Designing an antibody against a small phage T4 protein

How can an antibody grip a surface where aromatic rings lie among charged side chains and exposed loop backbone? It has to cover the nonpolar patches without leaving buried polar groups unpartnered. The target posing this problem is the uncharacterized 12.4 kDa protein in the nrdA-td intergenic region of Enterobacteria phage T4.

Target sequence: MTNYSSVGRLCRVVNKYKSDFDVNIHRGTFWGNYVGKDAGSREAAIELFKKDFIRRIKSGEITKAHLEPLRGMRLGCTCKPKPCHGDIIAHIVNRLFKDDFQVEDLCN

Starting antibody variable domains: VH: QVQLVQSGAEVKKPGASVKVSCKASGYTFKQDYTHWVRQAPGQGLEWMGRIMFLFGPTKYAPRLQDRVTMTRDTSTSTVYMELSSLRSEDTAVYYCARDGDTEPIAYWGQGTTVTVSS VL: DVVMTQSPLSLPVTLGQPASISCKSSQSLVDYDGNTYLHWFQQRPGQSPRRLIYKASDRDSGVPDRFSGSGSGTDFTLKISRVEAEDVGVYYCMQSYDETLTFGQGTRLEIK

This is the structural model for those sequences.
Amino acid sequence: MTNYSSVGRLCRVVNKYKSDFDVNIHRGTFWGNYVGKDAGSREAAIELFKKDFIRRIKSGEITKAHLEPLRGMRLGCTCKPKPCHGDIIAHIVNRLFKDDFQVEDLCN
Amino acid sequence: QVQLVQSGAEVKKPGASVKVSCKASGYTFKQDYTHWVRQAPGQGLEWMGRIMFLFGPTKYAPRLQDRVTMTRDTSTSTVYMELSSLRSEDTAVYYCARDGDTEPIAYWGQGTTVTVSS
Amino acid sequence: DVVMTQSPLSLPVTLGQPASISCKSSQSLVDYDGNTYLHWFQQRPGQSPRRLIYKASDRDSGVPDRFSGSGSGTDFTLKISRVEAEDVGVYYCMQSYDETLTFGQGTRLEIK
């Protein structure tokens, strides 16, 4: 089995048309941005997703067990280089699993 | 490559329950949904709900949410759909369908006929 | 729920002639990511459905180029440039914009 290289890598978003990816995050998946519909702008949709995602984590609706498989993964979207909700997912995964914070300038 | 094989036909009486299985073969245990879609005789497709195989979260069609339960067994690569309090209008072919790598509902099972009659 | 309305519901076509199927959604299916979450399925007699078109216009692998999808927003079209006998069946549009997926009523294509 190919060694799974999540150790020392950050969870990150890639454009699935320009790179291989590990996890699809579009609508139709568990990771889709459903609360952002009708938000009026990309930025508003991402903000709604962020609030809802954090709420779901704090309530236990999303647990570390749900998030752990995303460690070091390439989240596939079609948005990049534009911002997308996947940036919120990646940021939170990287924060919650601190052993992956080996890279200096983390998504600042 | 992904194949979905469903359990056999069922004949049920009104008020009973039915549980249909859908076994996946192939090499995809990603965080994809398995959906259930039914088709009454001579009618169109009706989406019933979905389950994420890896974790188990579900979403059901609002019209069915009080009667449908979807579960999975990761050790056998099998998804189950159970519909309770059966009525004659539940007579249909029940399909499981699985997302592909990029877009929803790419692979379909062969269908399971459920007949509800007194 | 997002309502999907197809027309016509029955479409008799002469072999070799074009066919066109309309699908309208009760709300826009375009997301901020630029994708359109509208898909087309074919169900041949006695068979399970199969996906033909995803994201309004992208053809699945193995689908003949005589099938094409177009549209954006709320109005979508599936076209078959030259109908063949194997194209007989029912065609469905489906939206995946909402968490609750919905299908159109279906369009039955027949050879007259």

Residues are numbered sequentially along each chain, not by an antibody numbering scheme. Every structure and outcome here is a computed prediction, not a laboratory measurement.

1. Q: The starting design has no reliable modelled position on the target, so light-chain Glu99 has no known partner. Does Glu99Leu gain or lose affinity?

A: It gains predicted affinity and becomes the current lead. The antibody now settles into place, with Leu99 against target Tyr34. Leucine suits an aromatic neighbour, though this contact alone may not explain the gain.

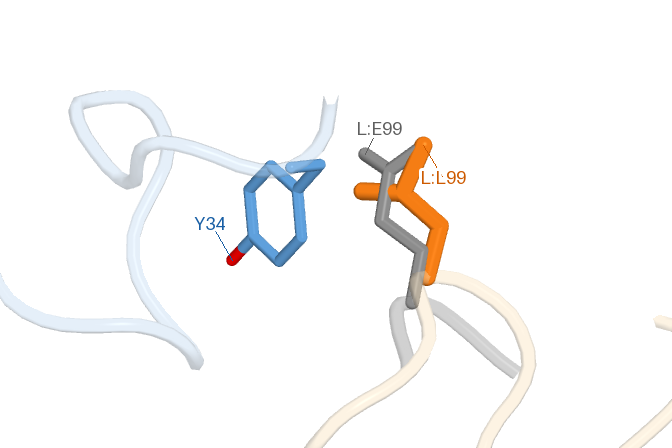
Light-chain Glu99Leu beside target Tyr34, with the old side chain gray, the new one orange and the target blue. Throughout, dashed lines are the polar contacts of just the one model drawn; some don't hold up in repeat predictions, and the text doesn't count them.

2. Q: Heavy-chain Asp101 only grazes target Phe21 and Asn24. The claim is that Asp101Arg binds better than the current lead. Agree or disagree?

A: Disagree; it is predicted to bind worse and is dropped. Arg101 rests on Phe21 and hydrogen-bonds to its backbone, but heavy-chain Gln31 loses its packing against target Trp31, and heavy-chain Thr102 its backbone bond to Asn24. In this setting, such losses may outweigh the local gain.

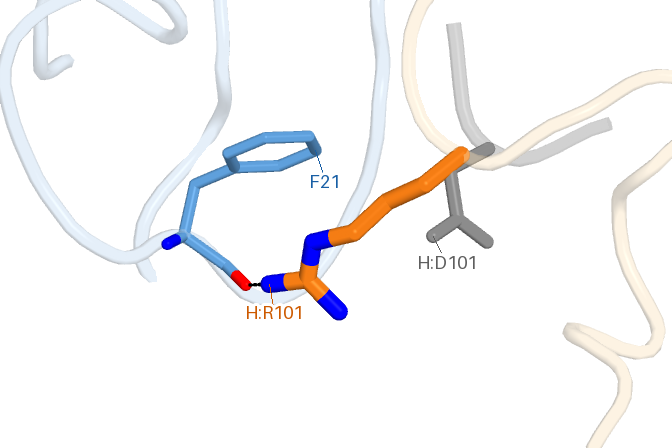
Heavy-chain Asp101Arg beside target Phe21.

3. Q: Light-chain Asp31 forms a salt bridge with target Arg27, while light-chain Ser96 brushes Arg27 and Gly28. Is Asp31Trp + Ser96Tyr an improvement?

A: No, it is a predicted step backward, and the antibody no longer docks reliably. Two bulky rings may crowd the Arg27 loop, but neither can be blamed separately.

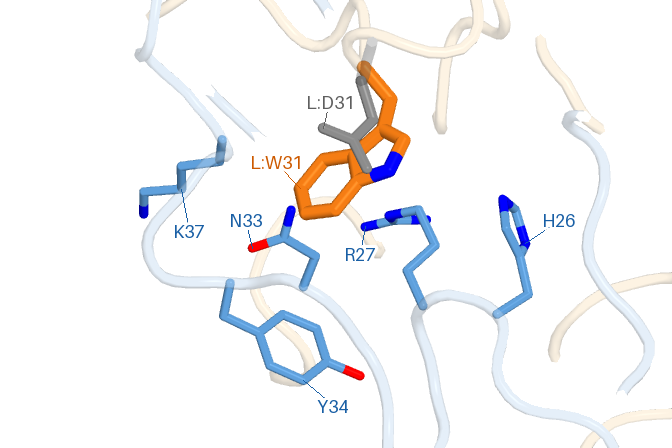
Light-chain Asp31Trp with target His26, Arg27, Asn33, Tyr34 and Lys37.

4. Q: Heavy-chain Gln31 touches and hydrogen-bonds to target Trp31, heavy-chain Pro57 lies against target Phe30, and light-chain Asp33 hydrogen-bonds to target His26. Does heavy-chain Gln31Leu + heavy-chain Pro57Tyr + light-chain Asp33Ile gain or lose affinity?

A: It loses a great deal of predicted affinity, and no dependable complex emerges. Removing two hydrogen-bonding side chains while adding bulk near Phe30 may be too disruptive, though the effects cannot be separated.

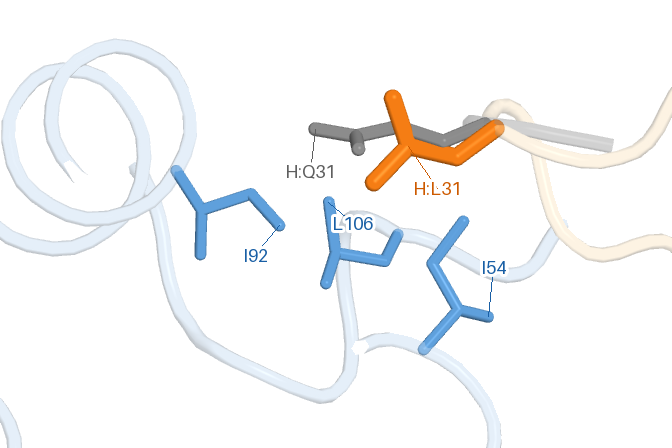
Heavy-chain Gln31Leu with target Ile54, Ile92 and Leu106, the old binder overlaid on the new pose.

5. Q: Heavy-chain Met52 contacts target Phe30, and light-chain Asp33 bonds to target His26. Would you agree that heavy-chain Met52Val + light-chain Asp33Glu makes a better binder?

A: No; modelled binding is far worse, and the antibody's placement becomes uncertain. Valine may be too short to reach Phe30, but this candidate does not isolate it.

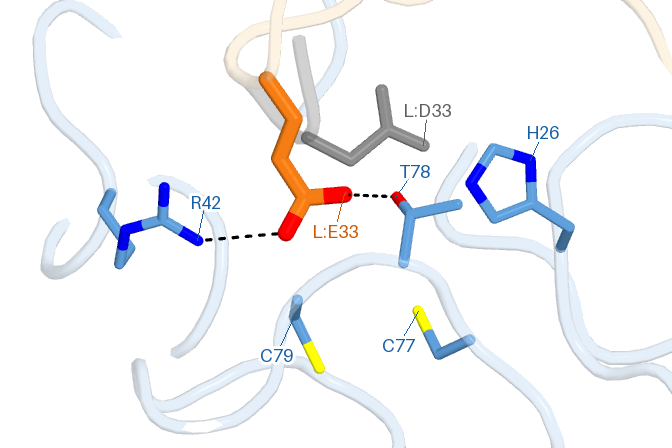
Light-chain Asp33Glu with target His26, Arg42, Cys77, Thr78 and Cys79.

6. Q: With light-chain Asp33 bonded to target His26 and light-chain Leu99 against target Tyr34, is Asp33Glu + Leu99Glu an improvement?

A: No, it is predicted to be on par, so the current lead stays. The longer Glu33 trades His26 for a salt bridge with target Arg42 and a hydrogen bond to target Thr78. Glu99 still lies against Tyr34, so that contact does not require leucine. Tolerance of Glu33 here points to valine as the likelier problem in the previous candidate.

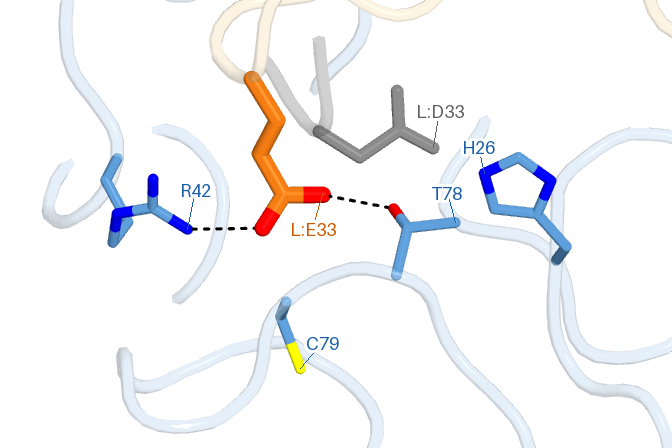
Light-chain Asp33Glu with target His26, Arg42, Thr78 and Cys79.

7. Q: Heavy-chain Pro57 meets target Phe30, light-chain Ser96 skims target Arg27 and Gly28, and light-chain Leu99 touches target Tyr34. Does affinity rise or fall with heavy-chain Pro57Asp + light-chain Ser96Asn + light-chain Leu99Glu?

A: Predicted affinity rises, and all three replacements enter the current lead. Asp57 keeps the Phe30 contact and adds a hydrogen bond to target His66, while Asn96 and Glu99 keep their predecessors' partners. The new bond is a plausible cause, although the three changes arrive together.

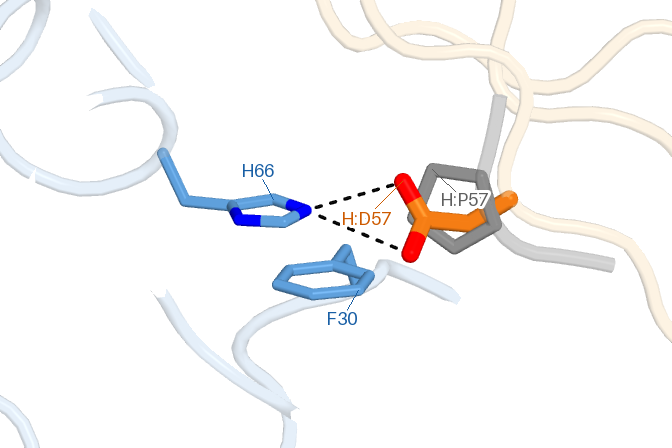
Heavy-chain Pro57Asp with target Phe30 and His66.

8. Q: Heavy-chain Asp57 now touches target Phe30 and bonds to target His66. The claim is that Asp57Glu binds better. Agree or disagree?

A: Disagree; computed binding is worse, and aspartate stays. Glu57 retains Phe30 but loses the His66 bond. Since the charge is unchanged, the extra methylene probably carries the carboxylate out of position.

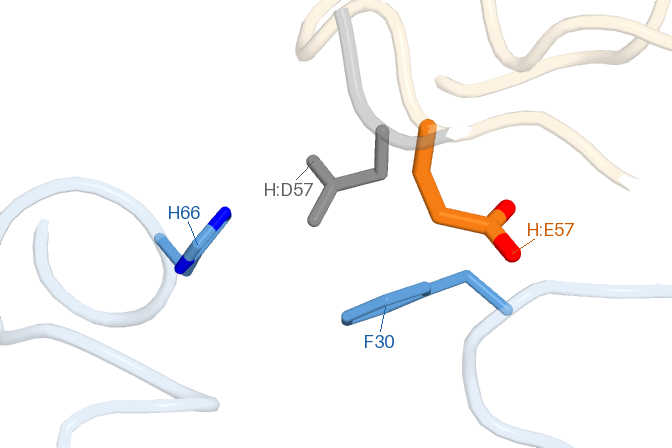
Heavy-chain Asp57Glu with target Phe30 and His66.

9. Q: Heavy-chain Tyr33 covers target Gly28, Thr29 and Phe30 and hydrogen-bonds to the Phe30 backbone. Is Tyr33Leu an improvement?

A: No, the prediction is about level, and tyrosine is kept. Leu33 reaches only Thr29. Meanwhile light-chain Asp33 gains a salt bridge to target Arg42 as light-chain Asp31 loses its bridge to target Arg27, so the interface may compensate by shifting.

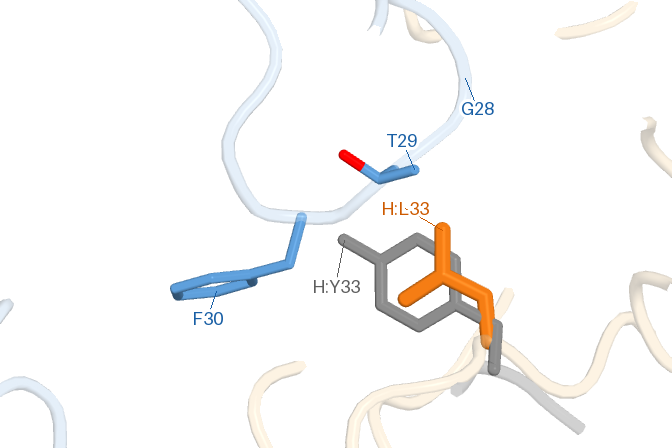
Heavy-chain Tyr33Leu with target Gly28, Thr29 and Phe30.

10. Q: Heavy-chain Gln31 sits against target Trp31 and hydrogen-bonds to it. Does Gln31Met gain or lose affinity?

A: Neither; predicted affinity is essentially unchanged, and the current lead stands. Met31 gives up the hydrogen bond but nestles among target Trp31, Pro69 and Leu70. The wider nonpolar contact may just offset this and other losses.

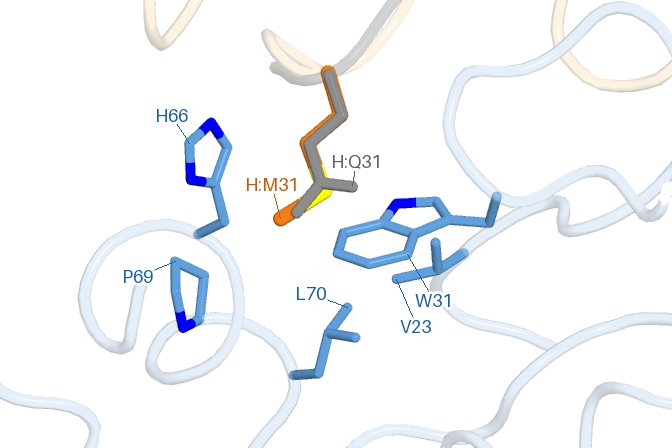
Heavy-chain Gln31Met with target Val23, Trp31, His66, Pro69 and Leu70.

11. Q: Light-chain Asp31 is salt-bridged to target Arg27. Would you agree that Asp31Ala makes a better binder?

A: No; it is modelled as about equal and is not adopted. Ala31 scarcely reaches Arg27. The bridge may be worth little, as is common near solvent, or new bonds such as that from heavy-chain Glu103 to target Asn24 may compensate.

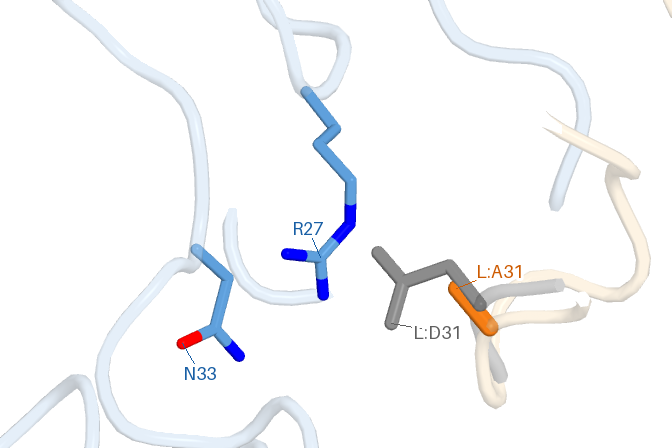
Light-chain Asp31Ala with target Arg27 and Asn33.

12. Q: Heavy-chain Gln31 bonds to target Trp31, while heavy-chain Asp101 lightly touches target Phe21 and Asn24. Is Gln31Met + Asp101Arg an improvement?

A: Yes, it is a large predicted improvement and becomes the current lead. Met31 lies against target Trp31 and Leu70, and Arg101 rests on Phe21 and bonds to its backbone. Methionine alone is neutral on the same background, so arginine appears to make the difference. Its poorer showing in candidate 2 suggests that it needs support, perhaps from Met31 or the replacements of candidate 7.

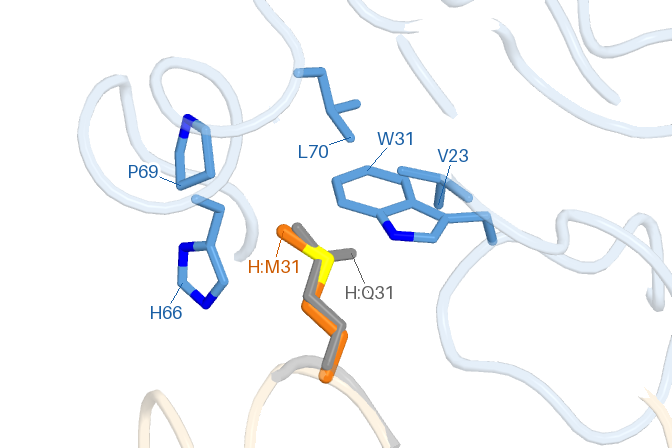
Heavy-chain Gln31Met among target Val23, Trp31, His66, Pro69 and Leu70.

13. Q: Heavy-chain Met52 leans on target Phe30. Does Met52Ile gain or lose affinity?

A: It gains predicted affinity and is carried forward. Ile52 keeps the Phe30 contact, while heavy-chain Tyr33 adds a bond to the target Thr29 backbone, and heavy-chain Leu54 and Phe55 reach target Pro69 and Trp31, respectively. Stiffer than methionine yet longer than valine, isoleucine may help to seat its neighbours.

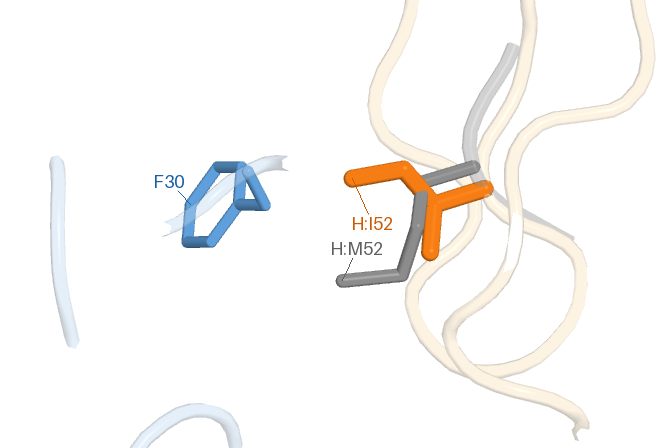
Heavy-chain Met52Ile beside target Phe30.

14. Q: Light-chain Asp60 has no lasting target contact, and light-chain Glu99 touches target Tyr34. The claim is that Asp60Ala + Glu99Arg binds better. Agree or disagree?

A: Disagree; expected binding is about equal, so neither is kept. Ala60 also finds no steady partner. Arg99 maintains the Tyr34 contact but approaches target Arg56, where repulsion may cancel contacts gained elsewhere.

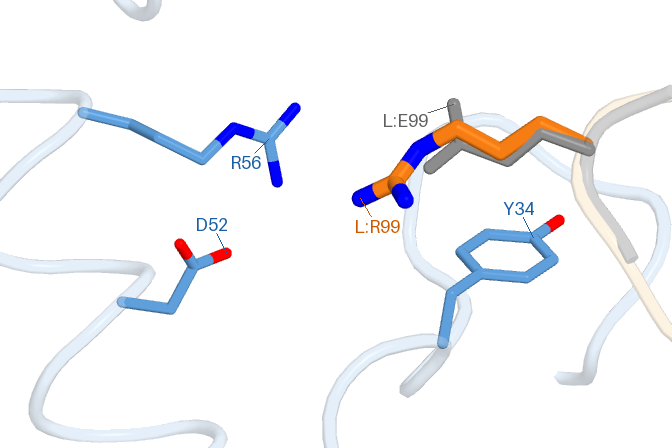
Light-chain Glu99Arg with target Tyr34, Asp52 and Arg56.

15. Q: Heavy-chain Arg101 lies on target Phe21 and bonds to its backbone. Is Arg101Asp an improvement?

A: No, it is a predicted step backward. Asp101 makes only glancing contact with target Phe21 and Asn24, and a new salt bridge from heavy-chain Glu103 to target Lys16 does not make up the loss. Arginine's reach and hydrogen-bond donors probably matter in this background.

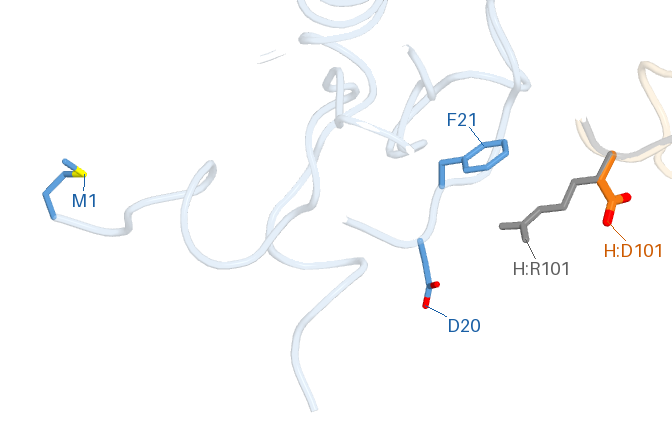
Heavy-chain Arg101Asp with target Met1, Asp20 and Phe21.

The best design is candidate 13, predicted to bind far better than the start. It carries heavy-chain Gln31Met + Met52Ile + Pro57Asp + Asp101Arg and light-chain Ser96Asn, with light-chain position 99 back at glutamate.

Final sequences: VH: QVQLVQSGAEVKKPGASVKVSCKASGYTFKMDYTHWVRQAPGQGLEWMGRIIFLFGDTKYAPRLQDRVTMTRDTSTSTVYMELSSLRSEDTAVYYCARDGRTEPIAYWGQGTTVTVSS VL: DVVMTQSPLSLPVTLGQPASISCKSSQSLVDYDGNTYLHWFQQRPGQSPRRLIYKASDRDSGVPDRFSGSGSGTDFTLKISRVEAEDVGVYYCMQNYDETLTFGQGTRLEIK

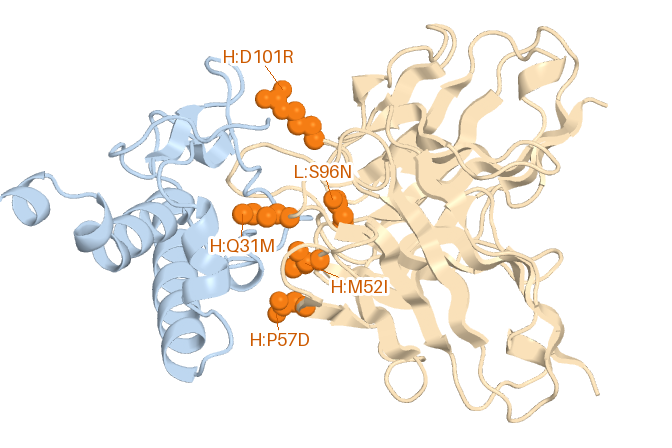
The final complex, with the target pale blue, the binder pale orange and side chains that differ from the start as orange spheres.

The predictions favor a heavy chain that offers nonpolar side chains to the target's nonpolar patch: Met31 against Val23, Pro69 and Leu70, Ile52 against Phe30, Leu54 against Pro69, and Phe55 against Trp31. Alongside these, they favor a short acid at heavy-chain 57 for target His66 and, once the other replacements are present, arginine at heavy-chain 101 for target Phe21. Heavy-chain Tyr33 bonds to the target's loop backbone, though leucine is tolerated there.

In the modelled light chain, Asp33, Tyr37 and Tyr97 supply hydrogen bonds around target His26 and Arg27, while Tyr32 covers the stretch around target Arg42. Light-chain position 31 accepts alanine, and position 99 meets target Tyr34 as leucine, glutamate or arginine. The predictions discourage lengthening heavy-chain Asp57 to glutamate. Less certainly, because these changes come in combinations, they also discourage valine at heavy-chain 52, paired bulky rings near target Arg27, and removing several hydrogen-bonding side chains at once.